# Reading a nanobody interface with an EthD domain protein

We start with a nanobody that sits across helices and strands of its target, an EthD domain-containing protein, with all three CDR loops in contact.

Here is the target: MTFILTLLYPKGSKDFDLDYYLNTHMPMVTRAWQNPSDGLRKWQVVKLDPSTGYVTKCILTWDNQESVGKAFGGEDGKKILDDIPNFSETQPERHAGEVVGES

And here is our starting design: EVQLVESGGGLVQPGGSLRLSCAASGFLFALYEYSWVRQAPGKGLEWIGRIYVSGNTDYNPSLKSLVTISRDNSKNTLYLQMNSLRAEDTATYYCARLNPLGLNAPPGNLNALDYWGQGTTVTVSS

Predicted complex (target, then binder):
């Protein structure tokens, strides 16, 4: 069952570094997990209206829930999560769930 | 539903060691941070420490030499290792899941813990 992980980065006192995120951080994610054995299918980064209280959203589409757990529990998960301070003052909210409907 | 269930409590002699477990179900364990918290009889809640998704830890400075927190994502289980136990370590020990927004607040802030286990009781007595 397709599994979605959504990351929402709250607005902080410093600007979110979108260039680093897209050009350094997300390529790390691609190299680590975007393959058939690790199960990340795609990611999408959305620039948000800051009046919502959030500046950036990342949508990660996975093969299944198990793939997400293995990815974040592995050595690459630690490396990717430890990189967050390089682009965001704030830690993201994490929202996850199975796709239960689509057109 | 989100569930956290502590186990491994019991009677232990002064100077002894004990490992508590916290079994998680109903959510994706690997994506959350967790804290251990204790409450001695007649006392308030005391934060012990926090473990991050990365496996990094922060501890209450007064307890740092006594405790080690670890996690095993393959077993959906959080652990608290306690050593050199004393009578004042007699308490009910709770594991609790961190609301992700709590990462933007101090580590010892108990208000950021959204789901708690029922607790397991540790008695340190000769």
């Amino acid at each position: 069952m397709t599994f979605i992980l959504t990351l929402l980065y709250p607005k902080g006192s410093k600007d979110f570094d979108l260039d680093y995120y897209l050009n350094t951080h997300m390529p790390m994610v691609t190299r680590a997990w975007q393959n058939p054995s690790d199960g990340l299918r795609k990611w999408q980064v959305v620039k948000l209206d800051p009046s919502t209280g959030y500046v950036t959203k990342c949508i990660l589409t996975w093969d299944n829930q198990e793939s997400v757990g293995k990815a974040f529990g592995g050595e690459d998960g630690k490396k990717i999560l430890d990189d967050i301070p390089n682009f965001s003052e704030t830690q993201p909210e994490r929202h996850a769930g199975e796709v239960v409907g689509e057109s | 539903e989100v569930q956290l269930v502590e186990s491994g409590g019991g009677l232990v002699q002064p100077g002894g060691s004990l490992r508590l477990s916290c079994a998680a179900s109903g959510f994706l364990f690997a994506l959350y941070e967790y804290s251990w918290v204790r409450q001695a009889p007649g006392k308030g809640l005391e934060w012990i420490g926090r473990i991050y998704v990365s496996g990094n830890t922060d501890y209450n400075p007064s307890l740092k030499s006594l405790v080690t927190i670890s996690r095993d994502n393959s077993k959906n289980t959080l652990y608290l290792q306690m050593n050199s136990l004393r009578a004042e370590d007699t308490a009910t020990y709770y594991c609790a899941r961190l609301n992700p927004l709590g990462l933007n607040a101090p580590p010892g802030n108990l208000n950021a813990l959204d789901y708690w286990g029922q607790g397991t009781t540790v008695t340190v007595s000769s």

The structures are all computed, so take every effect on binding as a prediction rather than a measurement. Numbering runs sequentially along each chain, without an antibody scheme.

In CDR1, L28 rests on target F3, Q65 and V68, A30 and L31 lie against the target nearby, and E33 forms a salt bridge with target R94. CDR2 meets the helix carrying target K78 and L81, while framework N73 touches target G73. CDR3 reaches target T90, Q91 and E93. We compare each mutant with the best design so far, the current lead.

## CDR1 against the helix and strands

We begin with A30G, which removes a methyl group resting on target G69. This mutant is predicted to be a weaker binder than the current lead. Its placement is too uncertain to read contacts from, but glycine may cost both a snug fit and some loop rigidity. We keep alanine.

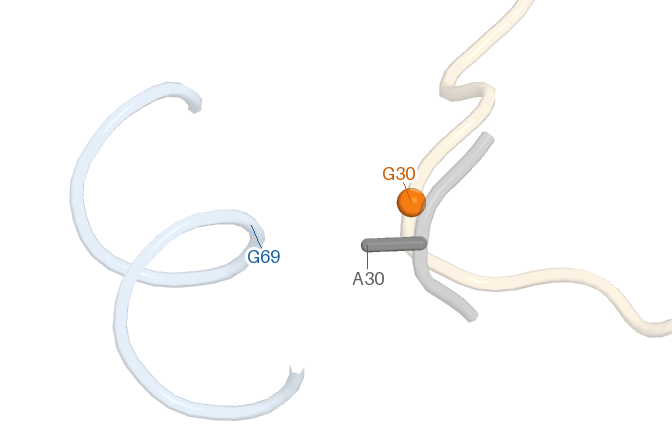
Here is A30G beside target G69, with the old side chain gray, the new one orange and target residues blue. Dashes in these pictures mark polar contacts in a single prediction; the text counts only contacts that most of the models share.

Next door, L31G removes a leucine that nestles against target L5, V68 and F72, while its backbone hydrogen-bonds to target R94. With this edit, predicted binding falls far below the current lead's. No dependable pose emerges; presumably glycine leaves that hydrophobic patch uncovered.

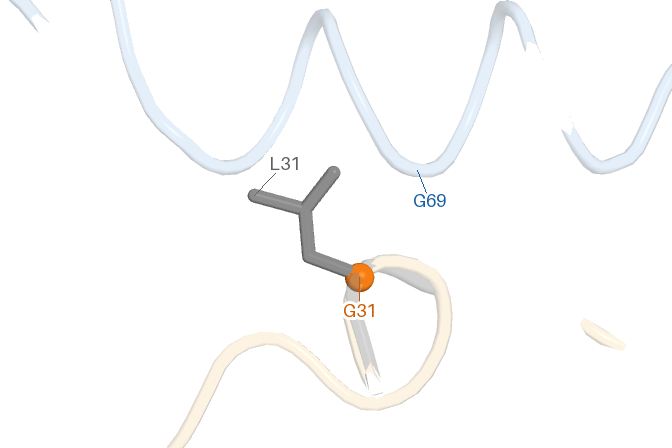
L31G appears near target G69, with the old binder laid onto the new pose.

L31Q offers the same patch a polar amide in place of leucine. The expected effect is much weaker binding. Again the model cannot place the binder reliably, and the result suggests that similar bulk is no substitute for leucine's nonpolar shape.

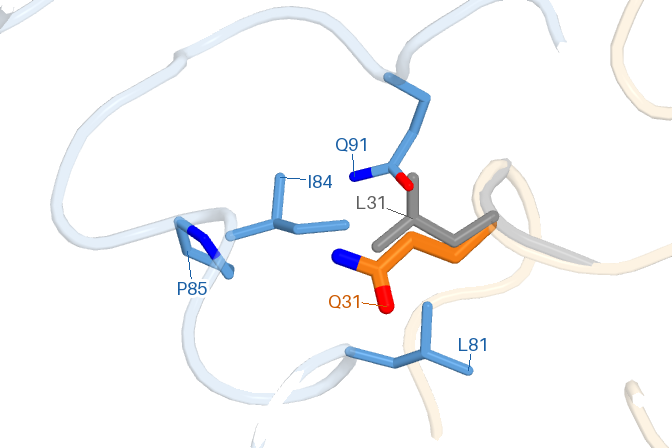
L31Q is shown with target L81, I84, P85 and Q91, the old binder overlaid on the new pose.

## CDR3 along the loop and strand

N104F replaces an asparagine that touches target T90 and hydrogen-bonds to the backbone of target Q91. This mutant is modelled as a far weaker binder than the current lead. Its pose is unresolved, though a phenyl ring cannot supply that hydrogen bond, which may explain the loss.

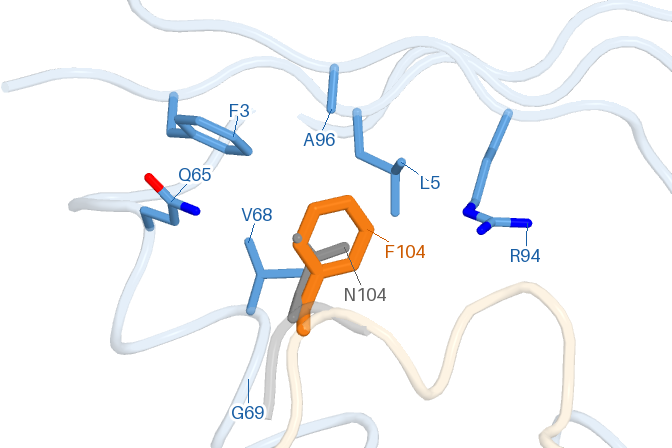
N104F appears with target F3, L5, V68 and R94, the old binder superimposed on the new pose.

L101G takes away a leucine lying against target E93. With this edit, the design is predicted to bind far better than the current lead, and it takes over. G101 only grazes target E93, while binder P100 now settles against target H95. Perhaps shedding bulk, or gaining backbone freedom, lets the loop sit better. We carry L101G forward.

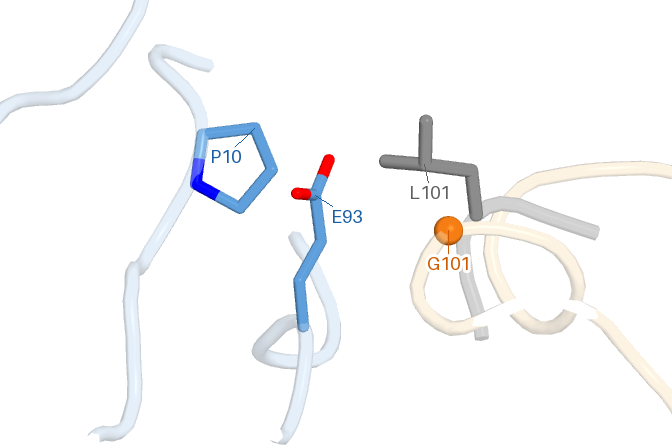
Here is L101G with target P10 and E93.

G101I puts a branched side chain on that glycine at the edge of target E93. The computed effect is weaker binding. Isoleucine restores packing with target E93, but binder P100 loses target H95. That supports the idea that bulk here interferes with the neighbor's fit, and glycine stays.

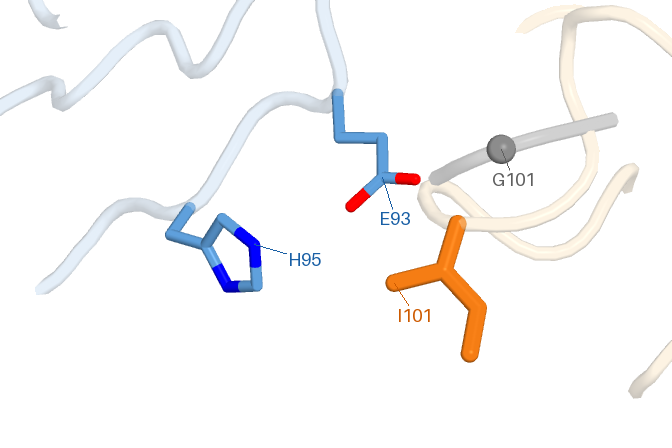
G101I is drawn beside target E93 and H95.

## CDR2 and CDR1 around the helices

S54K lengthens a serine resting on target K78 and adds positive charge. The mutant is predicted to be a weaker binder than the current lead. The lysine reaches target K78, L81 and D82, forming a salt bridge with the aspartate, but binder N56 loses its hydrogen bond to target K78. The bridge apparently fails to repay that loss, or the cost of bringing two lysines together.

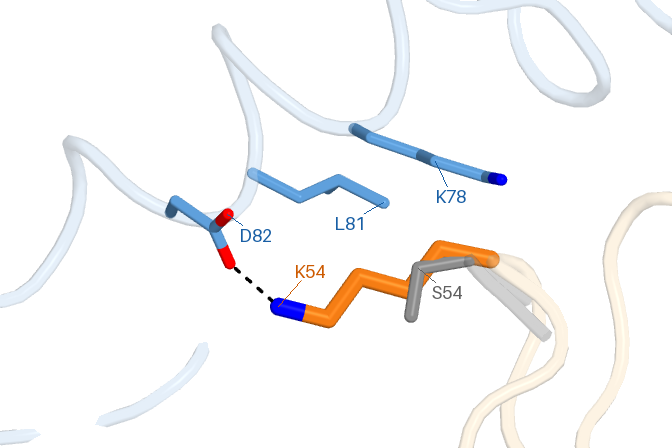
S54K is shown with target K78, L81 and D82.

Back in CDR1, L31R replaces the leucine, which in the current lead touches target V68 and F72 and makes its backbone bond to target R94. With arginine, expected binding ranks far below the current lead's. We get no trustworthy pose; a charge is probably costly to bury in this patch.

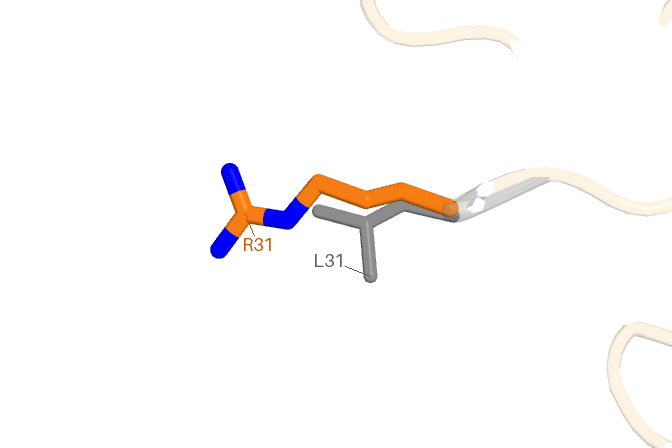
L31R is shown with the old binder laid onto the new pose and no target residue close enough to draw.

V53Y puts an aromatic ring where valine meets target F72 and L81. The predicted effect is much weaker binding. Tyrosine touches target L81 and R94 but gives up F72, and binder S54 slips off target K78. The ring may be too large to let CDR2 settle.

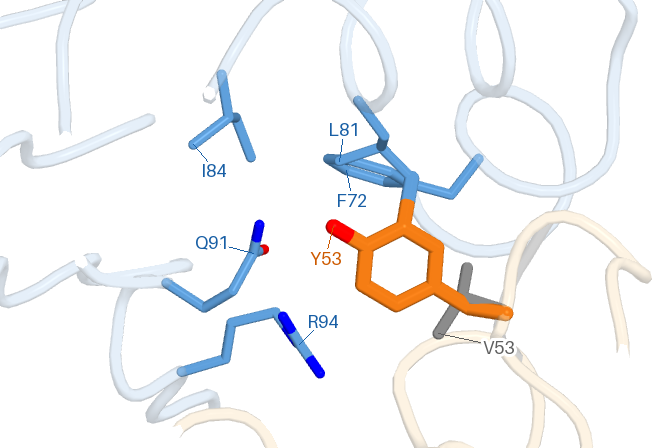
Here is V53Y among target F72, L81, I84, Q91 and R94.

## CDR3 and CDR1 on either side of the strand

N104M swaps out the asparagine that now lies against target T90 and Q91, still bonded to the latter's backbone. This mutant is computed to be a far weaker binder than the current lead. Methionine finds target P10 instead. Binder V53 gains target R94, but binder A30 leaves target G69, binder S54 leaves target K78, and binder L31 loses its backbone bond. Losing a local anchor seems to shift the whole nanobody.

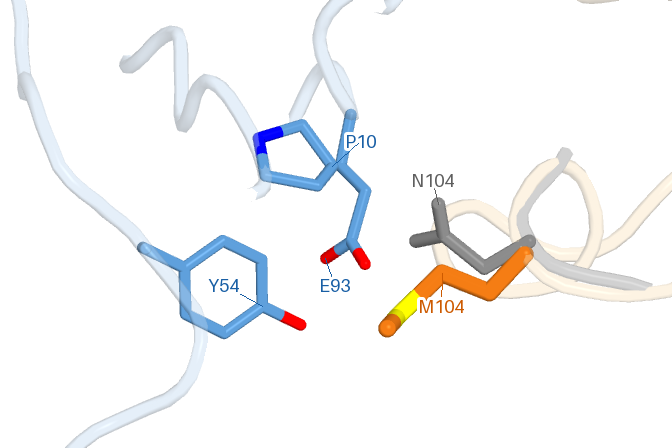
N104M appears with target P10, Y54 and E93, the old binder overlaid on the new pose.

N104G removes that same side chain from beside target T90 and Q91 altogether. With glycine, predicted binding sits far below the current lead's. The position holds no lasting contact, and the distant changes match those with methionine. So excess bulk is unlikely to be the whole problem; the missing amide is the common thread.

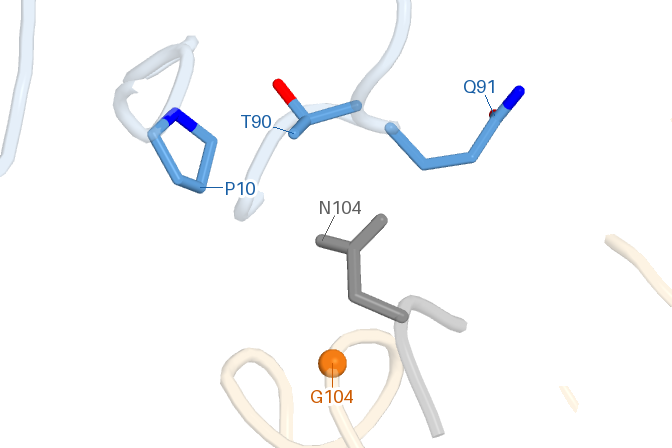
N104G is drawn with target P10, T90 and Q91.

N104A leaves a methyl group where asparagine bonds to target Q91. The expected effect is weaker binding, though the drop is smaller than with glycine or methionine. Alanine makes no consistent contact, binder L31 loses its backbone bond, and binder S54 loses target K78. It may preserve the loop's shape better, yet still lacks the amide. Asparagine stays.

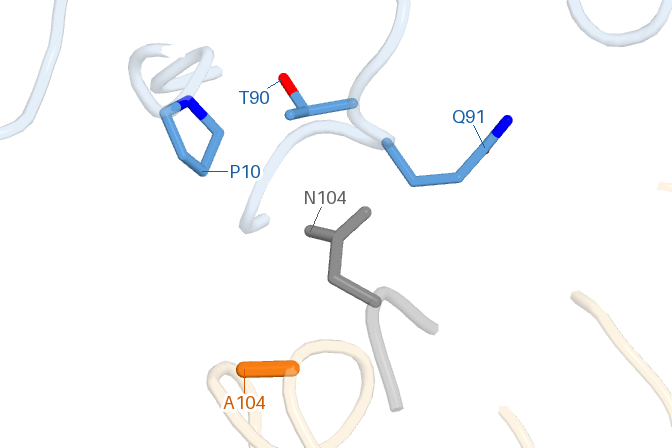
Here is N104A with target P10, T90 and Q91.

P100N replaces the proline resting on target E93 and H95. The mutant is predicted to bind about as well as the current lead. Asparagine lies against target E93 and R94, and hydrogen-bonds to target H95 and the R94 backbone. Those bonds may just offset the costs of shedding water and losing proline's rigidity. We keep proline.

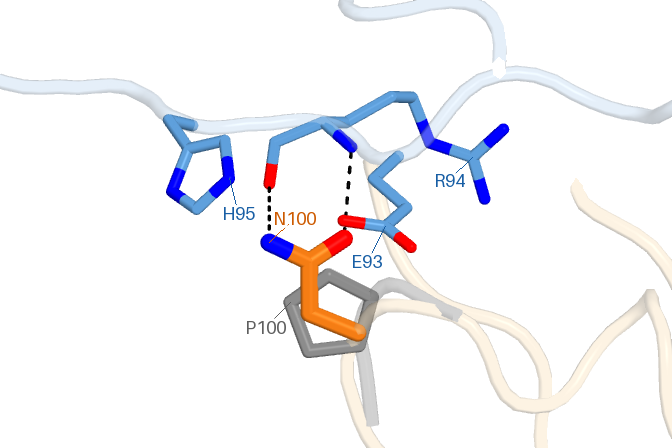
P100N is shown beside target E93, R94 and H95.

L103V shortens a leucine that leans on target Q91. With valine, the design ranks above the current lead in predicted binding, and replaces it. Valine still touches target Q91, so the contact changes lie elsewhere. Binder L31, S54 and N73 gain target L5, L81 and G73, respectively. Meanwhile binder L31 loses its backbone bond, binder S54 leaves target K78, and binder P100 eases off target H95. The shorter side chain may allow better overall seating. We carry L103V forward.

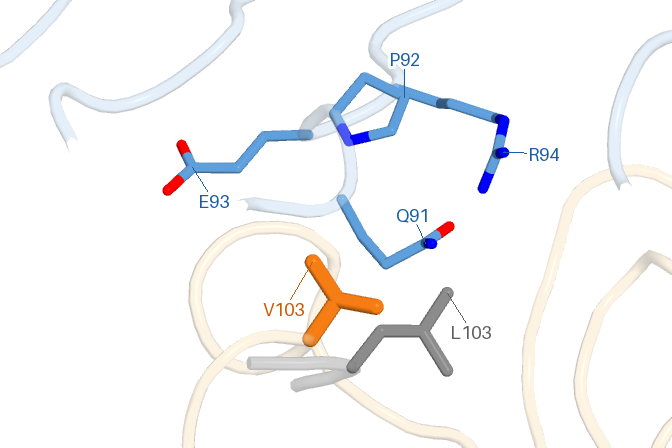
L103V appears with target Q91, P92, E93 and R94.

P100I changes a proline that now only brushes target E93, R94 and H95. In the prediction, binding gets neither appreciably stronger nor weaker. Isoleucine packs against target E93 and H95, while binder L31 loses target L5. This looks like an even trade, and proline remains.

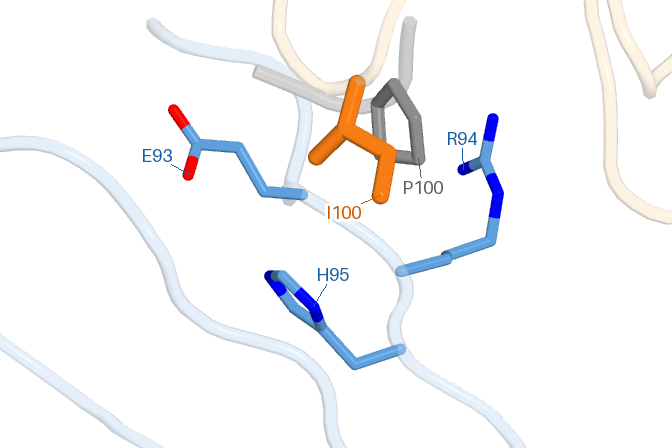
Here is P100I with target E93, R94 and H95.

N104Q keeps the amide that sits by target T90 and bonds to the Q91 backbone, but moves it one carbon farther out. This mutant is modelled as a far weaker binder than the current lead. Glutamine turns to target P10 and E93, hydrogen-bonding to the glutamate. Binder A30 and P100 gain target F72 and H95, respectively, but binder S54 loses target L81, and binder N56 loses its hydrogen bonds to target K78 and D82. The amide's reach seems to matter along with its chemistry.

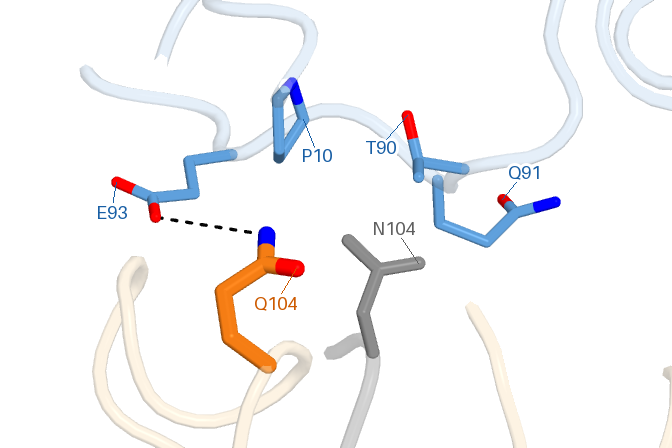
N104Q is drawn with target P10, T90, Q91 and E93.

L31Y enlarges the leucine tucked against target L5, V68 and F72. With tyrosine, predicted binding falls far below the current lead's. The ring meets target A96 instead, and binder L28 loses target V68. The patch probably cannot accommodate it, so leucine stays.

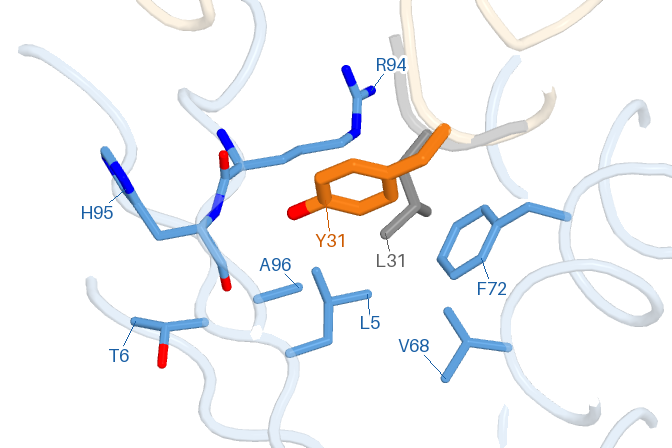
L31Y is shown among target L5, V68, F72 and A96.

## The whole interface

The best design carries L101G and L103V. It is predicted to bind far better than the start, with a confidently modelled interface.

Here is its sequence: EVQLVESGGGLVQPGGSLRLSCAASGFLFALYEYSWVRQAPGKGLEWIGRIYVSGNTDYNPSLKSLVTISRDNSKNTLYLQMNSLRAEDTATYYCARLNPGGVNAPPGNLNALDYWGQGTTVTVSS

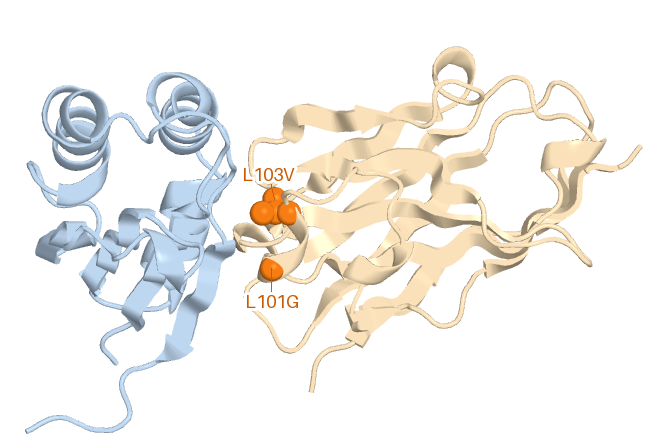
The final complex shows the target in pale blue and the binder in pale orange, with orange spheres marking L101G and L103V.

So what does this target want? The predictions favor leucine at binder position 31, against target L5, V68 and F72, and asparagine at binder position 104, reaching the backbone of target Q91. Every replacement tried at either site lowers predicted binding. In CDR3 they also favor glycine at 101 and valine over leucine at 103, while position 100 accepts proline, asparagine or isoleucine.

Near the helices, the models prefer the binder's compact A30, V53 and S54. Binder L28's hydrophobic packing, E33's salt bridge and N56's hydrogen bonds also contribute contacts, though no edit tests them directly. The predictions argue against glycine at binder positions 30 and 31, against extra bulk at 53, 54 and 101, and against gaining a new contact at the expense of how the other loops sit.